# Substitutions in an antibody Fv against a Dietzia STAS domain protein

The target was a STAS domain-containing protein from Dietzia, and the binder was an antibody Fv. All structures and outcomes here came from prediction, and no affinity was measured.

Target sequence: MKHSLHVLIRVGSHPGPVRVEAEGCLTAASATDLIRIIDHGARLDGCSRVWVDLFSLDHMDLSGVAALKDHARRHQAVAPHLPRLEIFAPTMPRPCDAAVCVHPFAGTDFSVAAVTR

Starting design: VH: DVQLQESGPSLVKPSQTLSLTCSVTGDSVTRGRRSWIRKFPGNRLEYMGYVTGSGDTYYNPSLKSRISITRDTSKNQYYLDLNSVTTEDTATYYCANGPGDYWGQGTLVTVSA VL: DIVLTQSPATLSVTPGNSVSLSCRASQSVDKLLHWYQQKSHESPRLLIKFTDPLMSGIPSRFSGSGSGTDFTLSINSVETEDFGMYFCQQLESMPPTFGGGTKLEIK

A model of the two together, with the target as the first chain:
């Protein structure tokens, strides 16, 4: 059916890192959406770096992970004035499979929430 | 506010099945990876496994086929079943998110004849 | 499984002094290493994800460093609430194994 990606952005009360946590399934398509969220996080006031934590994903496509890592490299090269982006991914991820990628919160392919703690 | 609360028996006899419940409040049990971690006497921690929102599971090979982790979305709970326990399974059992992002308060389970 | 060796097993310190806790991995874990604190009668508390970033609410006197096989948790000017157990955990390979812990105690 559809692959769902849920993104949680955690912003501390002090200047410091912005943490981007992803749940559900990461595909090449949803990686594009996640990249926009990561870039937004890097521009928040007080952000010293952006951590992207992919260890809560159910499934991920290697093409989606590669797109994120490629973006982080390009970001460092073309926008060195912005905080560093770091992508943390499992070594042996389970790939997305249409039969198993039905998320209980189905209704959107992509959702974002922010937490200020 | 997300909170995890373990519940279940504090004493289990050898060869029985240890069954624990984690009640999740402030979040859906289908979010993230819902894990179990145990701490043995002597401060050794062991990651036991997880269940995801899609129903996928991971089990530590050290537990072989003795472990099962399941969830019930209508009750917002997830469960640990550990079969054929021995005294070496005596430990404090924690439910946790992911590898240990946040933890329940823990429940001591003693396996004794 | 990747083995994490923490040293020293016990570290006695007078409040106000600084300490460093070591975690050594049996093979490279890149930067995929977490640090936890566990005080008596409490659950473990995540201090640091992925080597150096502090979790929200963790005092700035804590810092992490390292990569590959050698990692350090540093506490600058130890306070009385810092005493307890400290564990490292690697996420490079499943299962995500823990170190044996370092007990930080008052001298």
């Amino acid at each position: 059916m559809k692959h769902s990606l849920h993104v949680l952005i955690r912003v501390g009360s002090h200047p410091g890192p912005v943490r981007v946590e992803a749940e559900g399934c990461l595909t090449a398509a949803s990686a594009t959406d996640l990249i926009r969220i990561i870039d937004h996080g890097a521009r928040l006031d007080g952000c010293s770096r952006v951590w992207v934590d992919l260890f809560s994903l159910d499934h991920m496509d290697l093409s989606g992970v590669a797109a994120l890592k490629d973006h982080a490299r390009r970001h460092q090269a073309v926008a060195p004035h912005l905080p560093r982006l770091e992508i943390f991914a499992p070594t042996m991820p389970r790939p997305c499979d249409a039969a198993v990628c039905v998320h209980p919160f189905a209704g959107t392919d992509f959702s974002v929430a922010a937490v200020t703690r | 506010d997300v909170q995890l609360q373990e519940s279940g028996p504090s004493l289990v006899k050898p060869s029985q099945t240890l069954s624990l419940t984690c009640s999740v409040t402030g979040d859906s049990v289908t979010r993230g990876r819902r894990s179990w971690i145990r701490k043995f006497p002597g401060n050794r921690l062991e990651y036991m496994g997880y269940v995801t929102g899609s129903g996928d599971t991971y089990y530590n090979p050290s537990l072989k086929s003795r472990i099962s982790i399941t969830r019930d979305t209508s009750k917002n709970q997830y469960y640990l079943d550990l079969n054929s326990v021995t005294t070496e399974d005596t430990a404090t059992y924690y439910c946790a998110n992911g590898p240990g992002d946040y933890w329940g308060q823990g429940t001591l389970v003693t396996v004794s004849a | 499984d990747i083995v994490l060796t923490q040293s020293p097993a016990t570290l006695s310190v007078t409040p106000g002094n600084s300490v460093s806790l070591s975690c050594r991995a049996s093979q490279s874990v890149d930067k995929l290493l977490h640090w936890y604190q566990q005080k008596s009668h409490e659950s473990p508390r995540l201090l640091i994800k992925f080597t150096d970033p502090l979790m929200s609410g963790i005092p700035s006197r804590f810092s992490g460093s390292g990569s590959g096989t050698d990692f350090t948790l540093s506490i600058n000017s130890v306070e009385t609430e810092d005493f307890g157990m400290y564990f490292c955990q690697q996420l490079e390979s499943m299962p995500p194994t823990f170190g044996g812990g370092t007990k930080l105690e008052i001298k």

Numbering runs sequentially along each chain. H: and L: mark the binder's heavy and light chains, and unprefixed residues belong to the target.

In the starting model, the heavy chain mainly faced target loops. CDR-H1 reached Phe55, Ser56, Leu57, Pro104 and Phe105 and formed a salt bridge with the strand residue Glu23, while CDR-H2 met Asp58, His59 and Arg94. The light chain covered Trp51, Phe55 and Phe88, formed salt bridges with Arg49 and Asp53, and hydrogen-bonded to Thr91.

Each mutant was built on and compared with the incumbent, the best design up to that point.

## 1. H:Asp56Glu

In CDR-H2, H:Asp56 hydrogen-bonded to His59 and formed a salt bridge with Arg94. Lengthening it was predicted to leave the complex about as stable, and the incumbent stayed. Glutamate kept both interactions and packed on His59, while H:Ser54 stopped packing on Asp58. Either acid apparently served here.

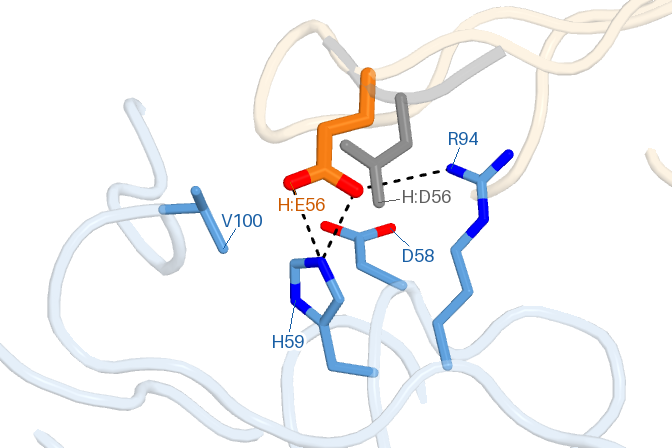
H:Asp56Glu near Asp58, His59 and Arg94, with the old side chain gray, the new one orange and target residues blue. These views use one predicted model apiece and draw its polar contacts as dashes; the description keeps to bonds found in a majority of the models.

## 2. L:Phe50Arg

L:Phe50 of CDR-L2 lay against Asp53, Phe55 and Phe88. Arginine was predicted to destabilize the complex severely and was dropped. The mutant had no reliable placement on the target. A possible charge pair with Asp53 seemingly could not replace a ring packed among aromatic neighbours.

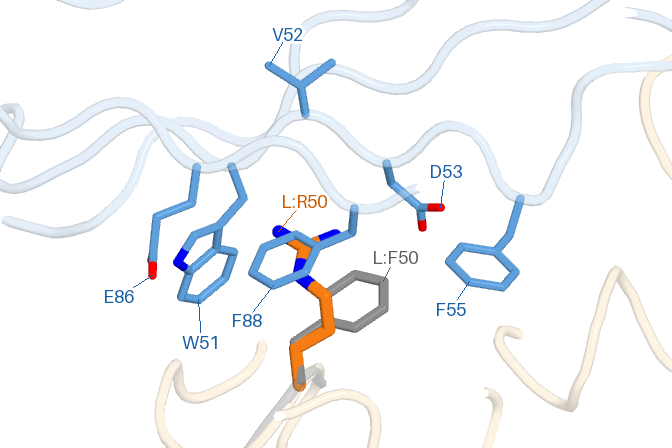
L:Phe50Arg laid onto the incumbent's pose, with Trp51, Asp53, Phe55 and Phe88.

## 3. H:Ser28Thr

H:Ser28, in CDR-H1, had no consistent contact with the target. Predicted stability hardly moved, so serine remained. Threonine made no lasting contact either, which probably left its extra methyl group with nothing to do.

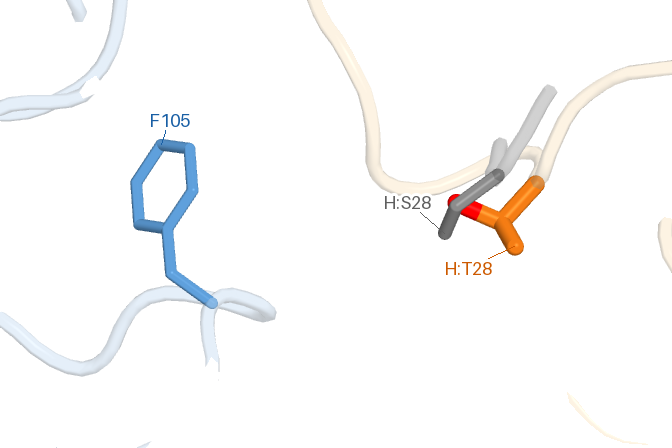
H:Ser28Thr with the target's Phe105.

## 4. H:Arg31Tyr, H:Arg33Pro and H:Asp101Leu

In CDR-H1, H:Arg31 packed on Phe105 and Glu23, forming a salt bridge with the latter. H:Arg33 rested on Ser56 and hydrogen-bonded to the backbone of Phe55 and Leu57. H:Asp101 of CDR-H3 sat near the like-charged Asp53.

Together, the substitutions were predicted to destabilize the complex greatly, and none was kept. No dependable binding mode emerged. Losing the arginines' polar contacts or constraining the loop with proline may have outweighed any relief of repulsion, but the effects could not be separated.

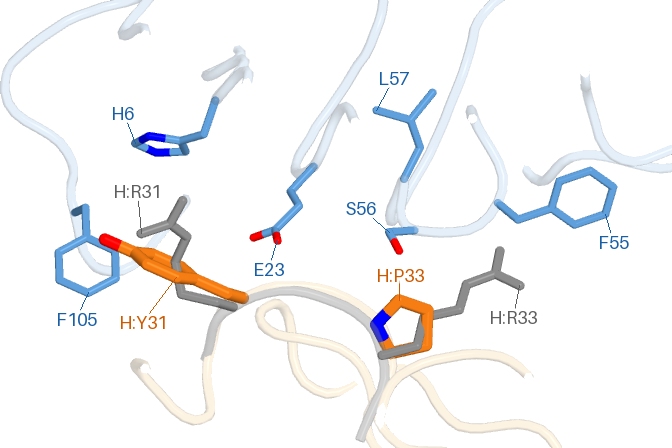
H:Arg31Tyr and H:Arg33Pro laid onto the incumbent's pose, with Glu23, Phe55, Ser56, Leu57 and Phe105.

## 5. L:Phe50Val

This mutant replaced the ring that touched Asp53, Phe55 and Phe88 with a small branched group. A large destabilization was predicted, and the incumbent stood. The model could not settle on an interface. Since valine is also nonpolar, the position probably needed the size or flat shape of the ring as well.

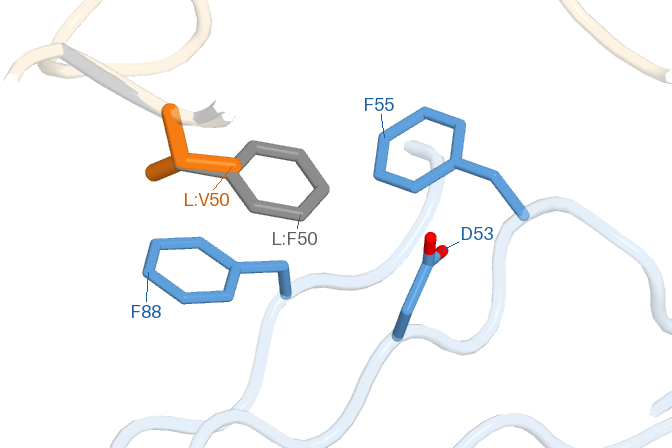
L:Phe50Val superposed on the incumbent's pose, beside Asp53, Phe55 and Phe88.

## 6. L:Pro53Ile

L:Pro53 in CDR-L2 packed on Trp51. Isoleucine was predicted to stabilize the complex, and this mutant became the incumbent. The new side chain reached Arg49 and Phe88 as well as Trp51, and L:Met55 also came to rest on Trp51. Fuller nonpolar coverage of these strand residues was the likely benefit.

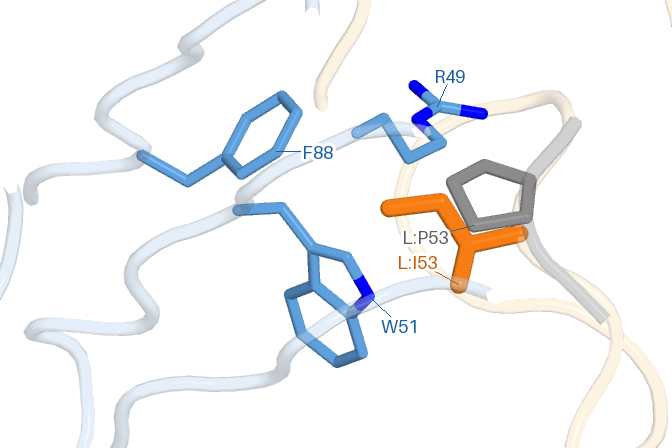
L:Pro53Ile with Arg49, Trp51 and Phe88.

## 7. H:Thr52Asn

H:Thr52 of CDR-H2 sat against Asp58. The prediction was for a more stable complex, so asparagine was carried forward alongside L:Ile53. It still packed on Asp58, and the backbone of neighbouring H:Gly53 gained a hydrogen bond to that residue, although L:Met55 lost its contact with Trp51. The gain may have come indirectly, from a better seating of the loop.

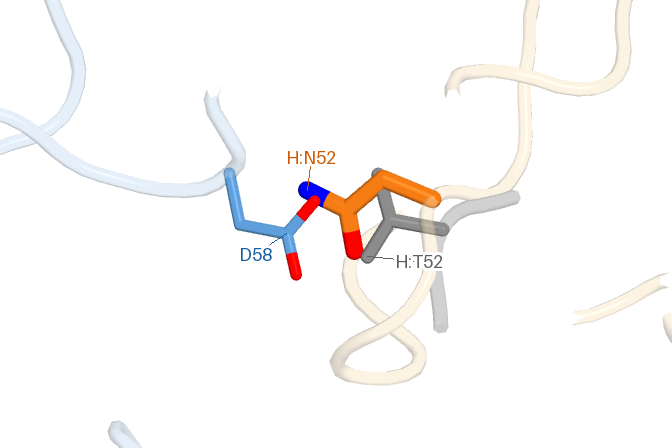
H:Thr52Asn beside Asp58.

## 8. H:Ser54Ile

H:Ser54, also in CDR-H2, packed on Asp58, bonded to it through both backbone and side chain, and hydrogen-bonded to His103. The substitution was predicted to destabilize the complex and was not retained. Isoleucine kept only the packing on Asp58, suggesting that this polar site favored a small hydrogen-bond donor.

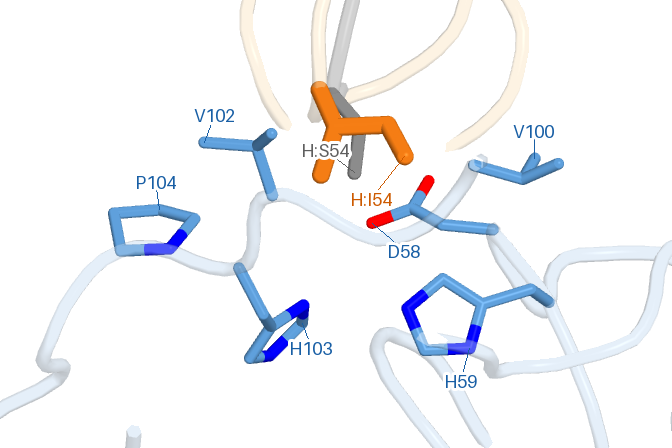
H:Ser54Ile among Asp58, His59, Val102, His103 and Pro104.

## 9. H:Gly53Ala

The backbone of H:Gly53 hydrogen-bonded to Asp58. Adding a methyl group neither stabilized nor destabilized the predicted complex appreciably, and glycine stayed. Alanine merely grazed Asp58, Val102 and Pro104, without the hydrogen bond. That bond alone was therefore unlikely to explain the gain in mutant 7.

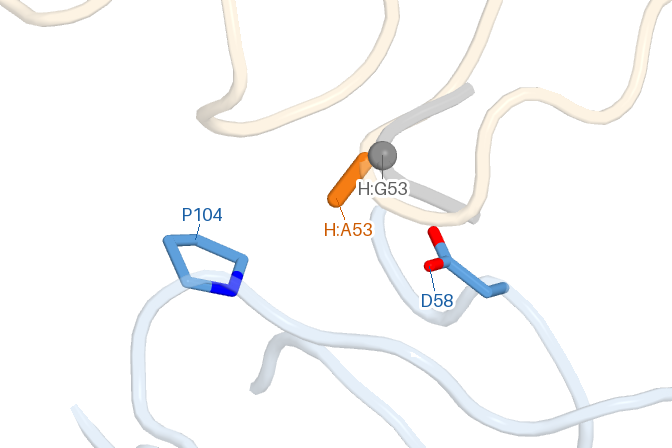
H:Gly53Ala with Asp58 and Pro104.

## 10. H:Gly32Asn

In the incumbent, H:Gly32 of CDR-H1 only brushed Glu23 and Ser56. The mutant was predicted to be about equally stable and was set aside. Asparagine made a backbone hydrogen bond to Glu23, as glycine had in the starting design, so its side chain seemed to add little.

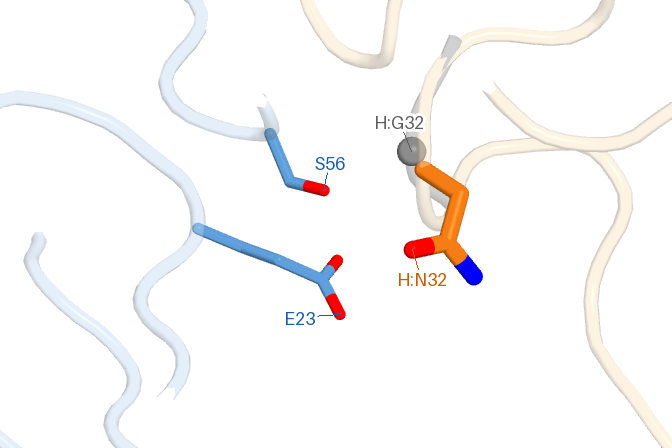
H:Gly32Asn near Glu23 and Ser56.

## 11. H:Arg33His, H:Asp56Glu and L:Glu92His

By this stage H:Arg33 made only glancing contact with Phe55 and Leu57. H:Asp56 hydrogen-bonded to His59 and both packed and formed a salt bridge with Arg94. L:Glu92 of CDR-L3 bonded to Thr91 through its backbone and side chain.

The combination was predicted to stabilize the complex, and all three substitutions entered the incumbent. H:His33 packed on Ser56 and hydrogen-bonded to the Leu57 backbone. H:Glu56 kept the aspartate's contacts and added packing on His59. L:His92 retained the backbone bond to Thr91, with packing in place of the side-chain bond.

A closer fit to these loops may explain the gain. H:Asp56Glu had been neutral alone in the starting design, which hinted at the histidines, but neither was tested separately.

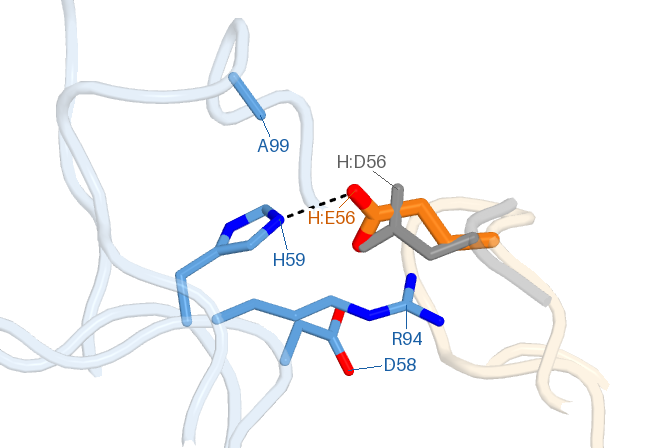
H:Asp56Glu with Asp58, His59 and Arg94.

## 12. H:Asn52Lys

H:Asn52 packed on Asp58, and lysine brought a longer, positive side chain to that position. It was predicted to destabilize the complex, so asparagine remained. Lysine packed on Asp58 and bonded to its backbone, but formed no salt bridge. Meanwhile H:Ser54 lost its side-chain bond to Asp58, and H:Glu56 stopped packing on His59 and Arg94. The longer residue probably disturbed its neighbours.

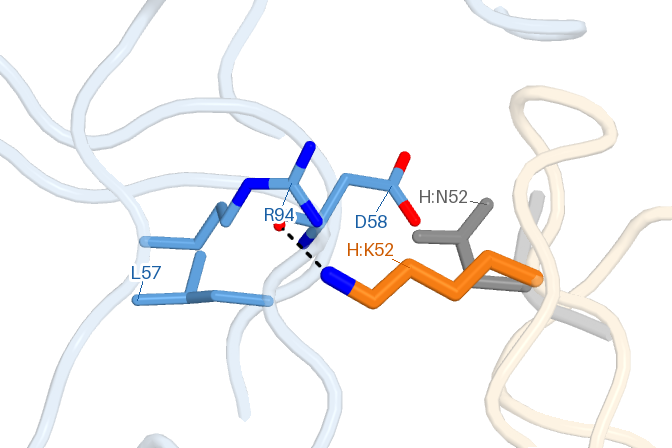
H:Asn52Lys with Leu57, Asp58 and Arg94.

## 13. L:Met55Gln

L:Met55 of CDR-L2 was again resting on Trp51 in the incumbent. Glutamine brought no clear change in predicted stability and was not adopted. It only skimmed Arg19 and Trp51, so the methionine contact appeared to contribute little.

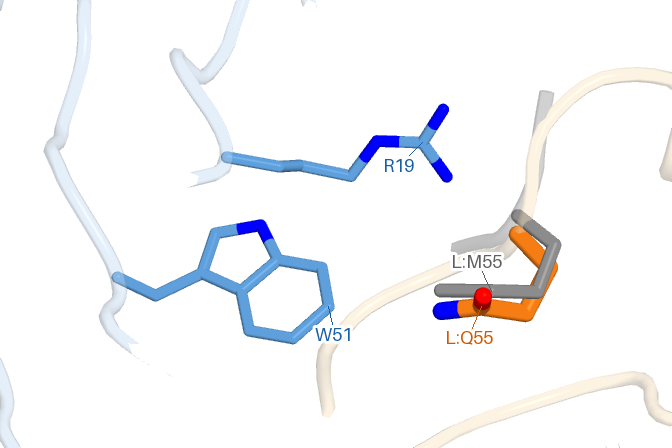
L:Met55Gln near Arg19 and Trp51.

## 14. H:Ser54Tyr, L:Ile53Thr and L:Leu91Val

H:Ser54 packed on Asp58 and hydrogen-bonded to Asp58, His103 and the Val102 backbone. L:Ile53 covered Arg49, Trp51 and Phe88, while L:Leu91 of CDR-L3 touched Phe55. This mutant was predicted to destabilize the complex, leaving the incumbent in place.

H:Tyr54 packed on Cys25, Asp58 and His59 without the serine's hydrogen bonds. L:Thr53 bonded to Arg49 and Trp51 and still packed on Trp51, but no longer reached Phe88. L:Val91 stayed on Phe55. Elsewhere, H:Thr30 left Pro104, and H:Asp101 was no longer close to Asp53. Losses at H:54 and L:53 would fit mutants 8 and 6, though no single substitution could be blamed.

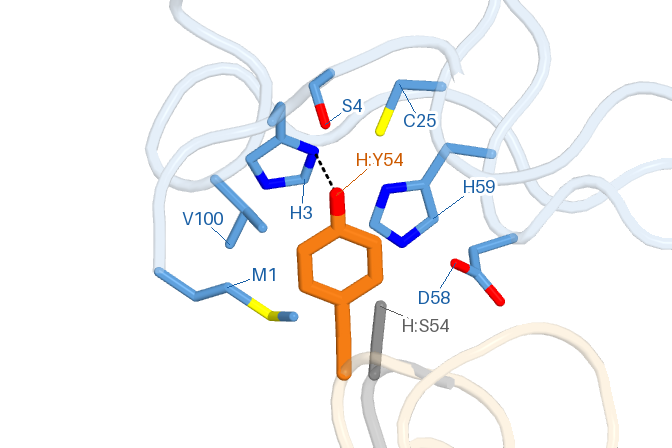
H:Ser54Tyr with Cys25, Asp58 and His59.

## 15. L:Leu32Arg

In CDR-L1, L:Leu32 packed on Phe55 and Phe88. The complex was predicted to be strongly destabilized, and leucine was kept. The mutant could not be positioned with any certainty. A charged group was probably poorly accommodated against these rings.

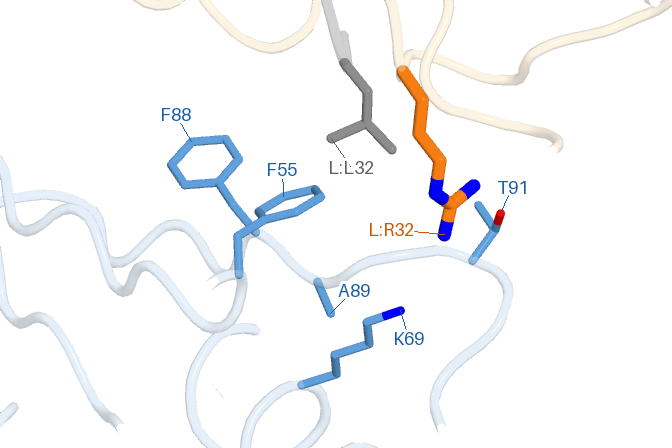
L:Leu32Arg with Phe55, Phe88, Ala89 and Thr91.

## 16. L:Phe50Thr

L:Phe50 now touched Trp51 in addition to Asp53, Phe55 and Phe88. Threonine was predicted to destabilize the complex sharply and was discarded. No trustworthy interface was obtained. Like arginine and valine, it lacked the aromatic ring that this site appeared to need.

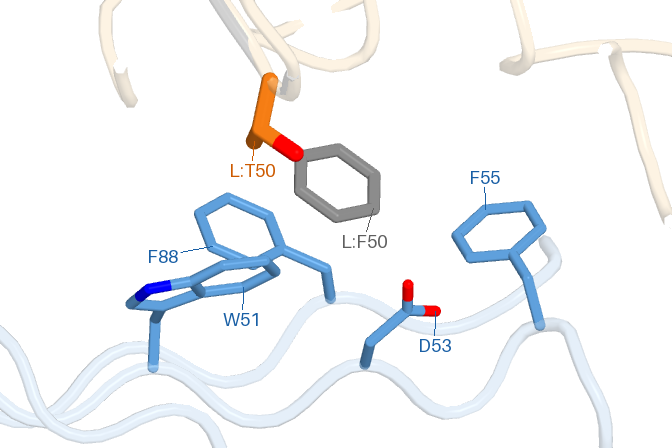
L:Phe50Thr laid onto the incumbent's pose, with Trp51, Asp53, Phe55 and Phe88.

## The final design and what the target favored

The best design was mutant 11, carrying H:Arg33His, H:Thr52Asn, H:Asp56Glu, L:Pro53Ile and L:Glu92His. Its complex was predicted to be far more stable than the starting one, with a well-defined interface.

Final design: VH: DVQLQESGPSLVKPSQTLSLTCSVTGDSVTRGHRSWIRKFPGNRLEYMGYVNGSGETYYNPSLKSRISITRDTSKNQYYLDLNSVTTEDTATYYCANGPGDYWGQGTLVTVSA VL: DIVLTQSPATLSVTPGNSVSLSCRASQSVDKLLHWYQQKSHESPRLLIKFTDILMSGIPSRFSGSGSGTDFTLSINSVETEDFGMYFCQQLHSMPPTFGGGTKLEIK

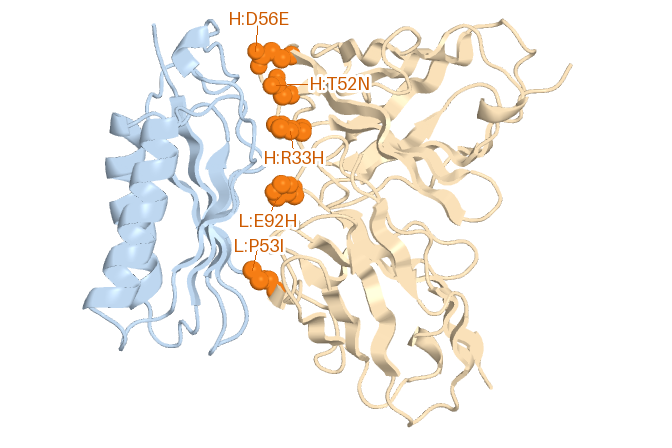
The whole final complex, with the target pale blue, the binder pale orange and side chains that differ from the start as orange spheres.

The predictions favored nonpolar cover over Trp51, Phe55 and Phe88, with an aromatic ring at L:50, leucine at L:32 and isoleucine at L:53. Salt bridges bordered this patch, from L:Lys31 to Glu86, L:Lys49 to Asp53 and L:Asp52 to Arg49, although their importance was untested.

Around Asp58, the models preferred compact polar residues, namely asparagine at H:52 and serine at H:54. Either acid at H:56 paired with His59 and Arg94. Histidines at H:33 and L:92 were favored as part of a combination, and H:Arg31 kept its salt bridge with Glu23. Positions H:28, H:32, H:53 and L:55 tolerated the substitutions tried without benefit.

Above all, the predictions argued against removing the ring at L:50 or putting arginine against Phe55 and Phe88. They also disfavored long or bulky side chains at H:52 and H:54 that disrupted the hydrogen bonds around Asp58.